User: The target is corrinoid adenosyltransferase from the Solemya velum gill symbiont: MSIYTKTGDDGTTSLARGERRAKSDVRIMAIGSIDELNACIGVVIATLKLRSAQAYKRVDTLKQIQQHLFGIGASLALTEGHAPGVAEIQWMEQEIDRFETQLPELKNFILPGGCRGAAELHRTRTVCRRTERDLLHLQAQEKVESGVTIYLNRLSDLLFMMARDVNKQRGVEEEYWTTE

The starting design is a 67-residue minibinder: MTEEQKKKVRENIKQYFASVKRTPKFKKMYKELNKLDPDSEEYLILNSKLSNILREQKGYEWVRFKF

Co-folded model of the target and the binder:
């Protein structure tokens, strides 16, 4: 079953159970933001698979995130999706903590960039932050389960840590923001 | 969640918070968390607030892009 079916030429689209909404509707926009974020993760995965003889071991983590985001999108579209619960949040927080123990402490803010994969992860992180704001906007008007917004908040942190991890794996030093 | 899954969630959370500096505020919130059903939205929200306290103590604020 398609989340978005057939005609959209009149500026409307369908949710599950036949409900029609304007394409500019806050819920439709939030679903679109989730879809965009998931596509950005797809670009990261593709980029990481093109690099060197050693695959990045965290590609499976990114694929799991794509599964979660698809479920969030389906849930927002009022179909069989699932909002994240405490187990998914625990998983996310454990992943962030693993990186924190493995990566050196930062001395200052870093500029977002580095190798191509890290740069794409940073771009994806900023899309994730915008997606979180879109979901908070929707949540102010319609019911959105708290797990959705909490997951997105954590995900932006995880993407930051992964960008650092990819740079470390590739031997690329991160650049600190300077005030001088 | 099943009762077995709820037990696992509570065990994971206990372990996750084992290293936190437990201020009086944290202790009070953690005690309240343990009274809530892990399936409830209230549990998820309160757990998130407790987790934010731990993440602040670890300096995770550097990893969050605030601009």
């Amino acid at each position: 079953m398609s989340i978005y079916t057939k005609t959209g030429d009149d500026g409307t689209t369908s949710l599950a159970r036949g409900e029609r909404r304007a394409k500019s509707d806050v819920r439709i926009m939030a679903i679109g933001s989730i879809d965009e974020l998931n596509a950005c993760i797809g670009v990261v995965i593709a980029t990481l698979k093109l690099r060197s003889a050693q695959a990045y071991k965290r590609v499976d983590t990114l694929k799991q995130i794509q599964q979660h985001l698809f479920g969030i999108g389906a849930s927002l579209a009022l179909t069989e999706g699932h909002a994240p619960g405490v187990a998914e949040i625990q998983w996310m927080e454990q992943e962030i903590d693993r990186f924190e123990t493995q990566l050196p402490e930062l001395k200052n803010f870093i500029l977002p960039g580095g190798c191509r994969g890290a740069a794409e992860l940073h771009r994806t992180r900023t899309v994730c932050r915008r997606t979180e704001r879109d979901l908070l906007h929707l949540q102010a008007q319609e019911k959105v389960e708290s797990g959705v917004t909490i997951y997105l908040n954590r995900l932006s942190d995880l993407l930051f840590m992964m960008a650092r991890d990819v740079n470390k794996q590739r031997g690329v030093e991160e650049e600190y923001w300077t005030t001088e | 969640m099943t009762e077995e899954q709820k037990k696992k969630v509570r065990e994971n959370i206990k372990q996750y918070f084992a290293s936190v500096k437990r201020t009086p505020k944290f202790k009070k919130m953690y005690k309240e968390l343990n009274k809530l059903d892990p399936d409830s939205e209230e549990y998820l929200i309160l757990n998130s607030k407790l987790s934010n306290i731990l993440r602040e103590q670890k300096g995770y604020e550097w990893v969050r892009f605030k601009f």

Where does it sit?

Advisor: On a largely helical surface. Binder helix 1 lies along target Val86, Gln90, Glu93 and Asp97. From helix 3, Leu44 rests against target Gly85, Val86, Ile89 and Ile150, while polar side chains reach target Ser146, Arg154 and Asp157. All structures and binding effects here are computed and would need confirming by experiment.

User: Does the first trial, P38M/L44W, give a tighter or looser binder?

Advisor: Far looser, by prediction. Binder Pro38 only grazes target Val86, whereas Leu44 sits in a hydrophobic patch, and the variant cannot be placed reliably. Tryptophan may be too bulky there, but the two mutations are not separated. The start remains the incumbent, the best design so far.

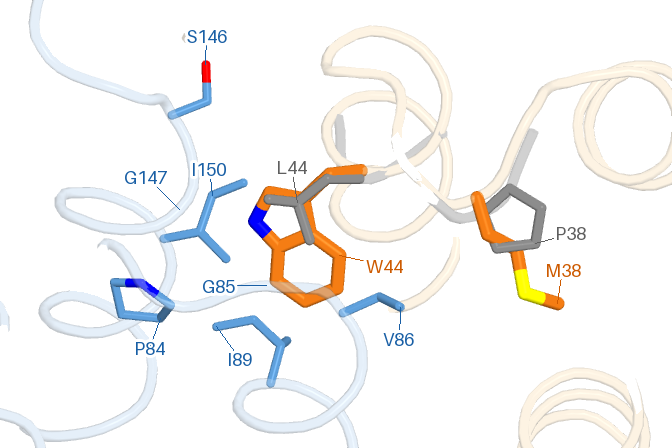
P38M/L44W laid onto the earlier pose near target Val86, Ile89 and Ile150, with old side chains gray, new ones orange and target residues blue. These views use one predicted model apiece and draw its polar contacts as dashes; a bond that most other predictions lack is treated as absent in the text.

User: After R64F, does the binder hold the target more or less avidly?

Advisor: Much less avidly, the predictions suggest, so the start stays. Binder Arg64, in helix 4, has no stable target contact, and the variant's pose is uncertain. The contacts do not explain this loss.

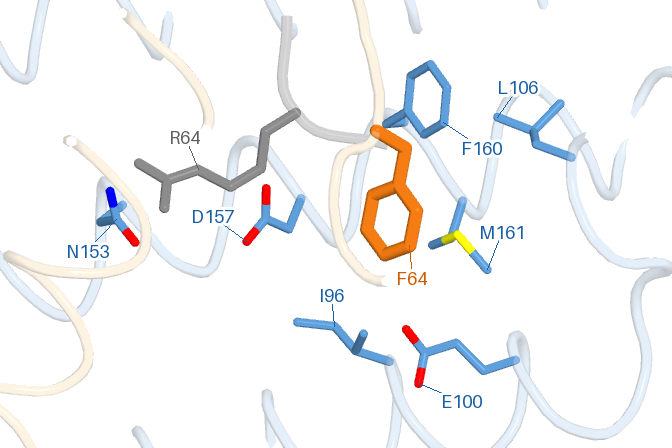
R64F near target Ile96, Asp157 and Phe160.

User: Would swapping the incumbent for L54R improve our hit?

Advisor: Yes, a large predicted improvement. Binder Leu54, in helix 3, makes no lasting contact, but arginine forms a salt bridge with target Asp97, against which binder Tyr16 stops packing. A long, positive side chain seems well suited to reaching this acid. L54R becomes the incumbent.

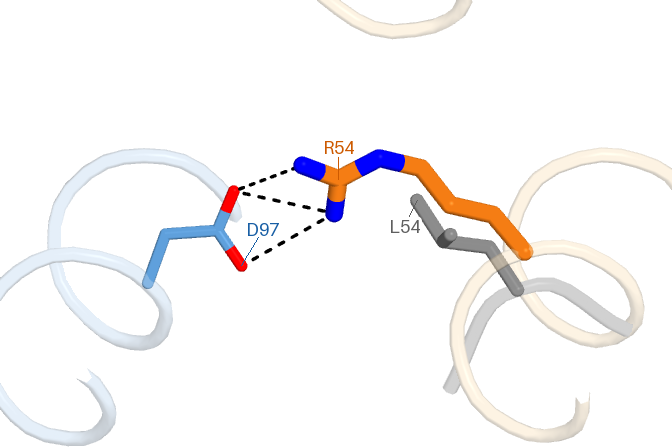
L54R beside target Asp97.

User: Does Y43W represent an improvement?

Advisor: No, modelled binding is neither better nor worse. Either ring rests on target Val86. Binder Met1 and Asn12 gain packing while Ile13 and Leu44 lose some, perhaps an even exchange. Tyr43 stays.

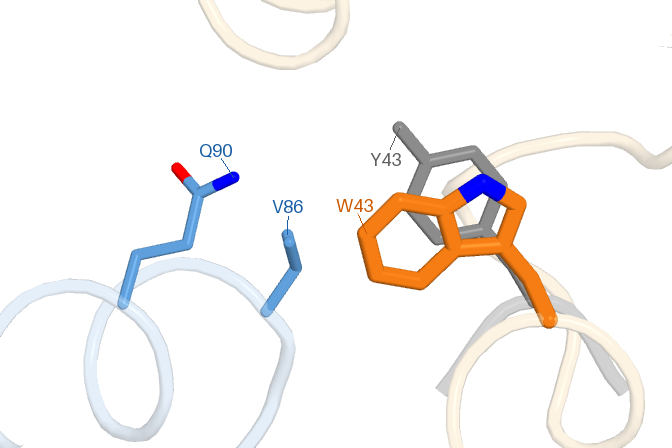
Y43W with target Val86 and Gln90.

User: Is R54N tighter or looser than the incumbent?

Advisor: Far looser in the prediction. The salt bridge to target Asp97 disappears, asparagine finds no steady partner, and the pose shifts. Like leucine, it is shorter and uncharged, which supports a need for reach and positive charge here. Arg54 is kept.

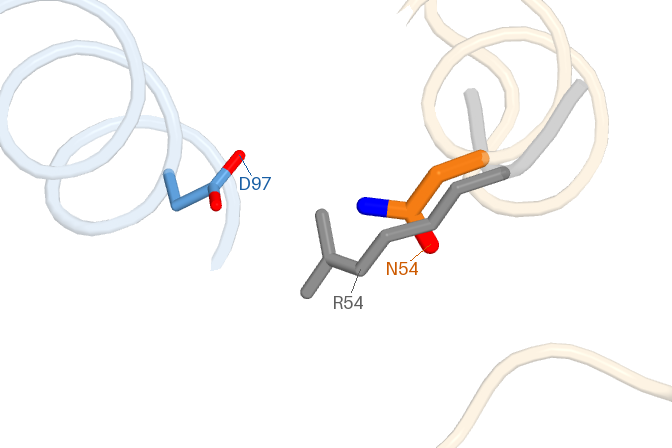
R54N beside target Asp97.

User: With F65T/K66N, is binding more or less avid?

Advisor: Much less avid, as computed. In helix 4, Phe65 lies against the target stretch from Leu106 to Phe109, and Lys66 pairs with target Asp157. Neither replacement holds a contact, the binder shifts, and its Trp62 leaves target Asp157 and Phe160. Either mutation could be responsible, and both are dropped.

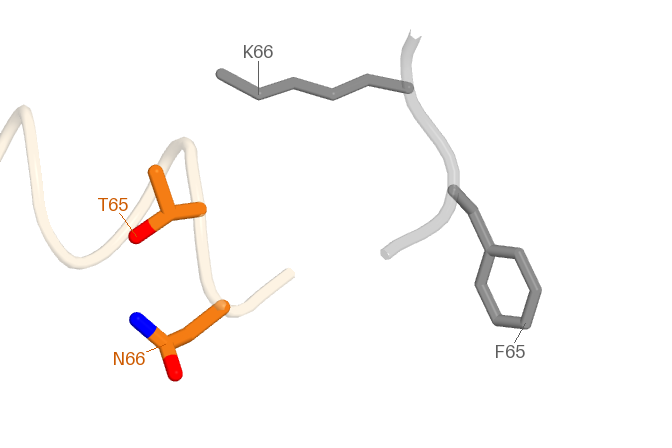
F65T/K66N, with the old binder laid onto the new pose.

User: Would switching to W62E improve the hit?

Advisor: No, it is a predicted lateral change. Binder Trp62 touches target Ile96, Asp157, Phe160 and Met161 and hydrogen-bonds to Glu100, and glutamate keeps none of this. New contacts from binder Asn52, Tyr60 and Val63 may compensate. Trp62 stays, though a well-connected residue need not be essential.

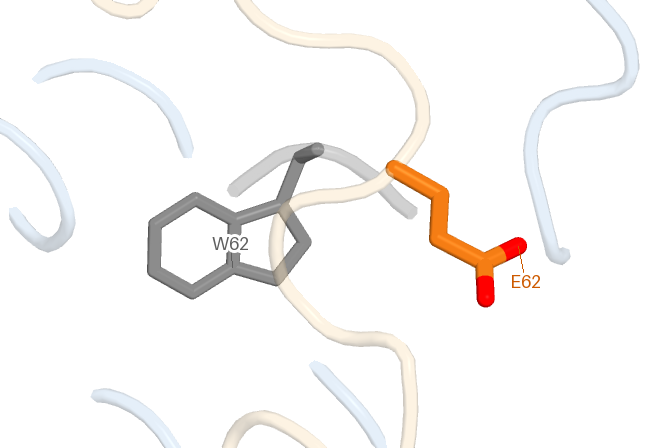
W62E, with the old binder overlaid on the new pose.

User: Is E41H an improvement in binding?

Advisor: No, expected binding is about the same. Binder Glu41 pairs with target Lys143 and hydrogen-bonds to Ser146, while histidine merely brushes Ser146. Removing a negative charge near target Glu145 may offset those losses. The incumbent stands.

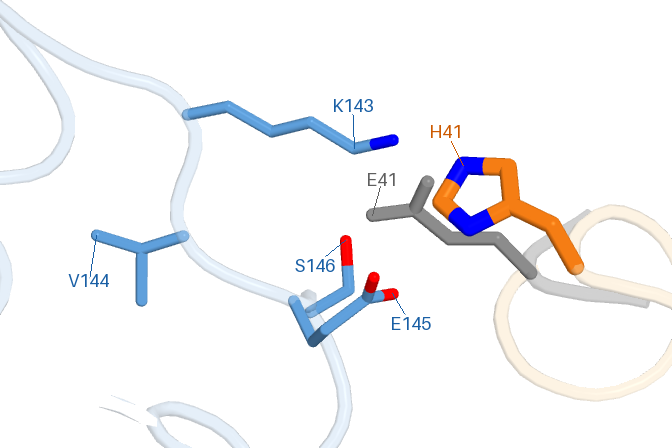
E41H with target Lys143, Glu145 and Ser146.

User: Does Q15E/I45E bind more tightly or more loosely?

Advisor: Far more loosely, by prediction, so neither is kept. Binder Gln15 has no regular target partner, Ile45 leans on target Ser146, and the variant has no dependable pose. An extra acid near target Glu145 could be repelled, but this trial isolates neither mutation.

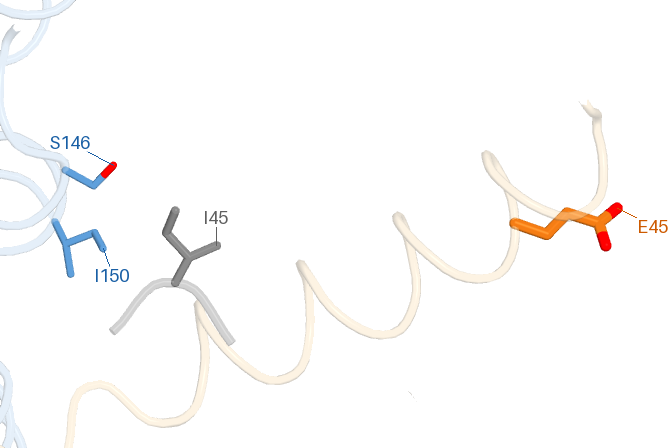
I45E laid onto the earlier pose, with target Ser146 and Ile150.

User: After R55Y, more avid or less?

Advisor: Apparently neither; computed binding looks unchanged. Binder Arg55 bridges to target Asp157 but sits near the positive Arg154. Tyrosine packs against that arginine instead, plausibly giving up an attraction and a repulsion together. Arg55 remains.

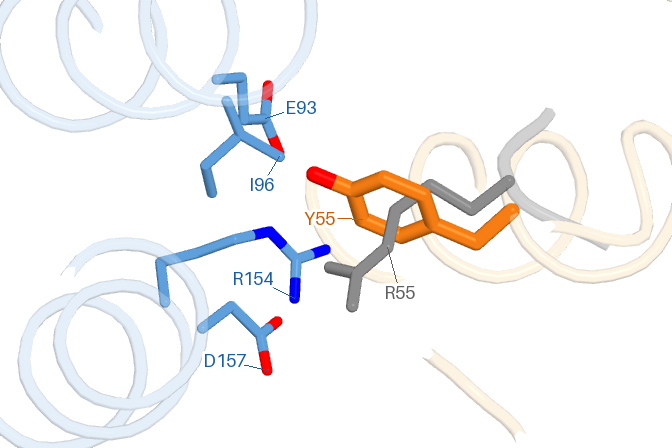
R55Y with target Arg154 and Asp157.

User: Would E61K make a better hit?

Advisor: No, the modelled move is sideways. Binder Glu61 only skims target Glu105 and Leu106, and lysine settles on nothing, so the position is probably too peripheral for charge to matter. Glu61 stays.

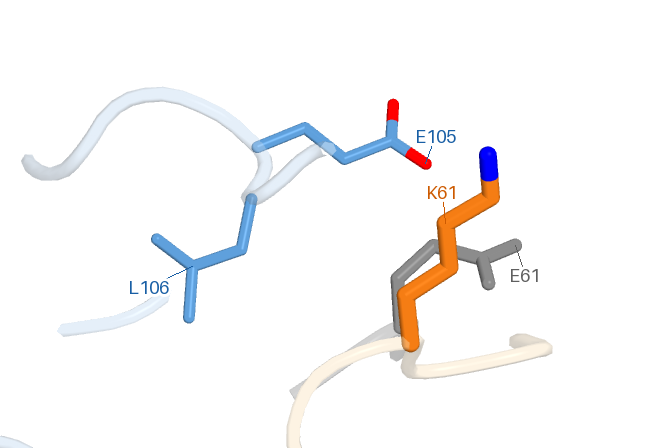
E61K near target Glu105 and Leu106.

User: Does Y60K/F67L improve binding?

Advisor: No, it is predicted to match the incumbent, which stays. Binder position 60 trades a hydrogen bond to target Asp97 and packing on Glu100 for a salt bridge with Glu105. Position 67 loses its backbone hydrogen bond to target Arg129, while binder Lys58 gains a bridge to Asp97. These changes may cancel.

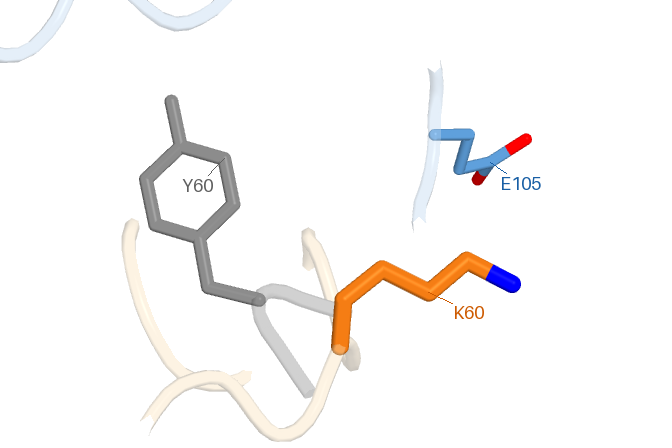
Y60K near target Glu105, with the old binder laid onto the new pose.

User: Is K66Q tighter or looser?

Advisor: Neither; predicted affinity is level, and Lys66 stays. Glutamine gives up the bridge to target Asp157, but lies against Phe109 and Phe160 and hydrogen-bonds to the Ile110 backbone. The charge thus seems dispensable. That casts suspicion on F65T in the earlier pair, although the shorter Asn66 did not make glutamine's contacts.

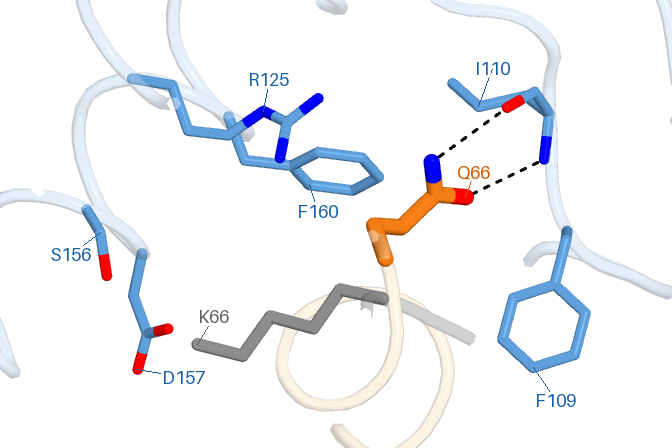
K66Q with target Phe109, Ile110, Asp157 and Phe160.

User: Does L44M bind more or less avidly?

Advisor: About as avidly, the predictions suggest. Methionine keeps leucine's contacts with target Gly85, Val86, Ile89 and Ile150 and adds Ser146 and Gly147. The patch appears to accept a flexible hydrophobic chain without rewarding its extra reach. Leu44 is retained.

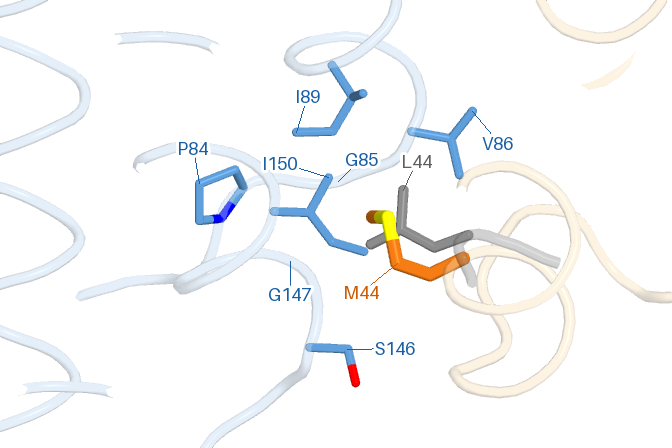
L44M among target Val86, Ile89, Gly147 and Ile150.

User: Would replacing the incumbent with I13W help?

Advisor: No, it is a predicted setback. Binder Ile13, in helix 1, touches target Gln90. Tryptophan also covers Val86, Ile89 and Glu93, but binder Leu44 loses its contact with Ile89. The large ring may crowd its neighbours, and it is not carried forward.

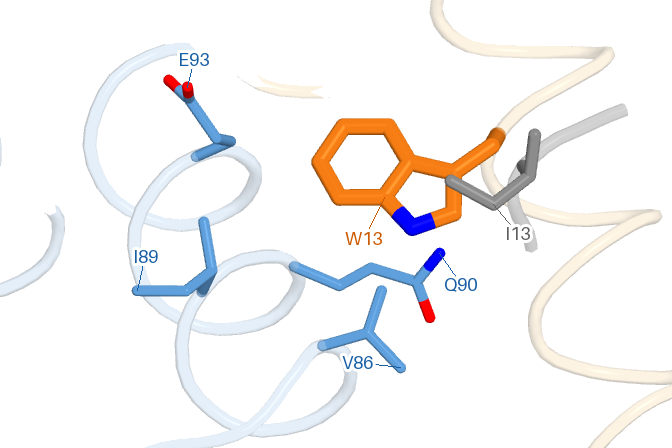
I13W with target Val86, Ile89, Gln90 and Glu93.

User: Does N47Y represent an improvement?

Advisor: Yes, modelled binding improves. Binder Asn47, in helix 3, scarcely reaches target Val86 and Glu93. Tyrosine packs against both and hydrogen-bonds to Glu93, although binder Ile13 eases off Gln90. A ring tipped with a hydroxyl seems to suit this partly greasy, partly acidic spot. N47Y joins L54R in the incumbent.

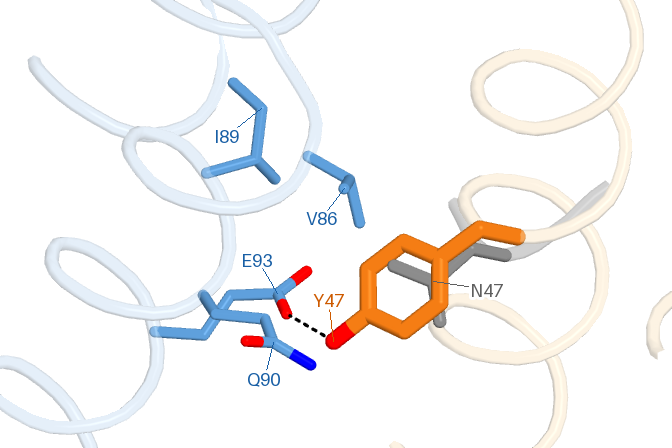
N47Y with target Val86, Gln90 and Glu93.

User: Is I13A/Y16I a tighter or looser binder?

Advisor: Tighter, by prediction. Binder position 13 only grazes target Gln90 either way, while position 16 moves from target Glu93 to Gln90 and Gln94. Binder Asn12 gains a hydrogen bond to Gln94, and Ser51 one to Arg154, though Phe65 loses some packing. Smaller side chains may let helix 1 settle better, but neither earns the credit alone. Both enter the incumbent.

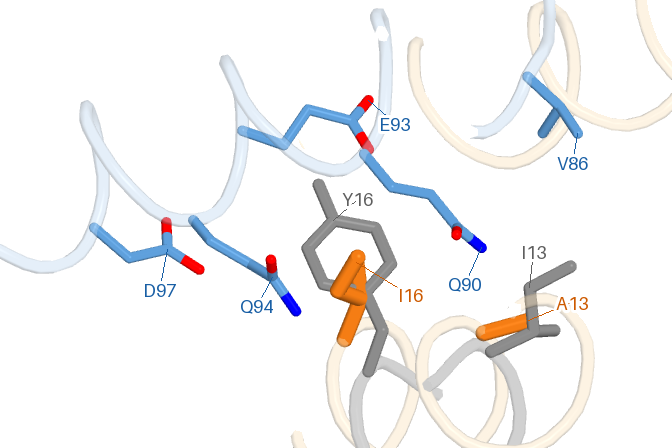
I13A/Y16I with target Gln90, Glu93 and Gln94.

User: After I16Y/W62R, is binding more or less avid?

Advisor: Apparently neither, as computed. Binder Tyr16 returns to target Glu93, leaving Gln90 and Gln94. Arg62 loses tryptophan's packing on target Asp157, Phe160 and Met161 and just brushes Phe109, while binder Val63 gains contacts with Leu106 and Asn108. Both positions look tolerant, though opposing effects could be hidden. The incumbent is unchanged.

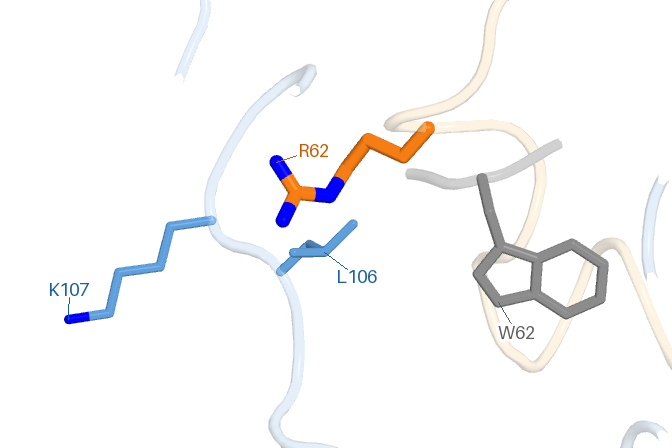
W62R near target Leu106 and Lys107, with the old binder laid onto the new pose.

User: Which design ranks highest overall?

Advisor: I13A/Y16I/N47Y/L54R, which has a confidently modelled interface and is predicted to bind far better than the start: MTEEQKKKVRENAKQIFASVKRTPKFKKMYKELNKLDPDSEEYLILYSKLSNIRREQKGYEWVRFKF

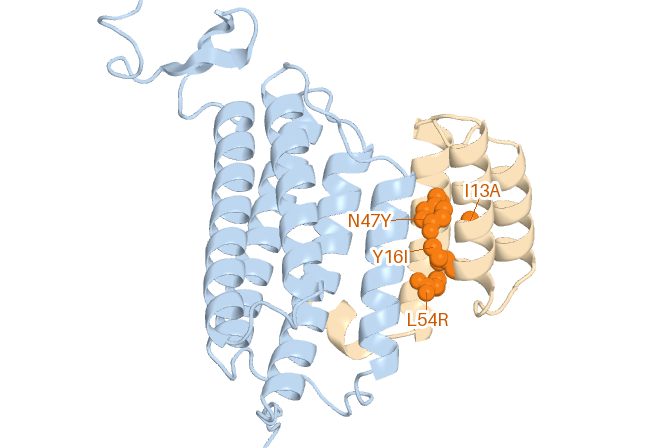
The final complex, with the target pale blue, the binder pale orange and side chains that differ from the start as orange spheres.

User: What does this target want from a binder?

Advisor: The predictions most clearly favor a long, positive side chain at binder position 54, where arginine pairs with target Asp97. They also favor tyrosine at 47 against target Val86 and Glu93, leucine or methionine at 44 on the patch around target Val86 and Ile150, and Ala13 with Ile16 along target Gln90 and Gln94. Binder Phe65, against target Phe109, and Ile45 are worth keeping, though the evidence comes from paired mutations. So is Arg64, for reasons the contacts leave open.

They disfavor leucine or asparagine at 54, tryptophan at 13, phenylalanine at 64, and the pairs P38M/L44W, Q15E/I45E and F65T/K66N. Binder positions 41, 43, 55, 61 and 62 tolerate the replacements tried, and touching more of the target does not by itself raise predicted affinity.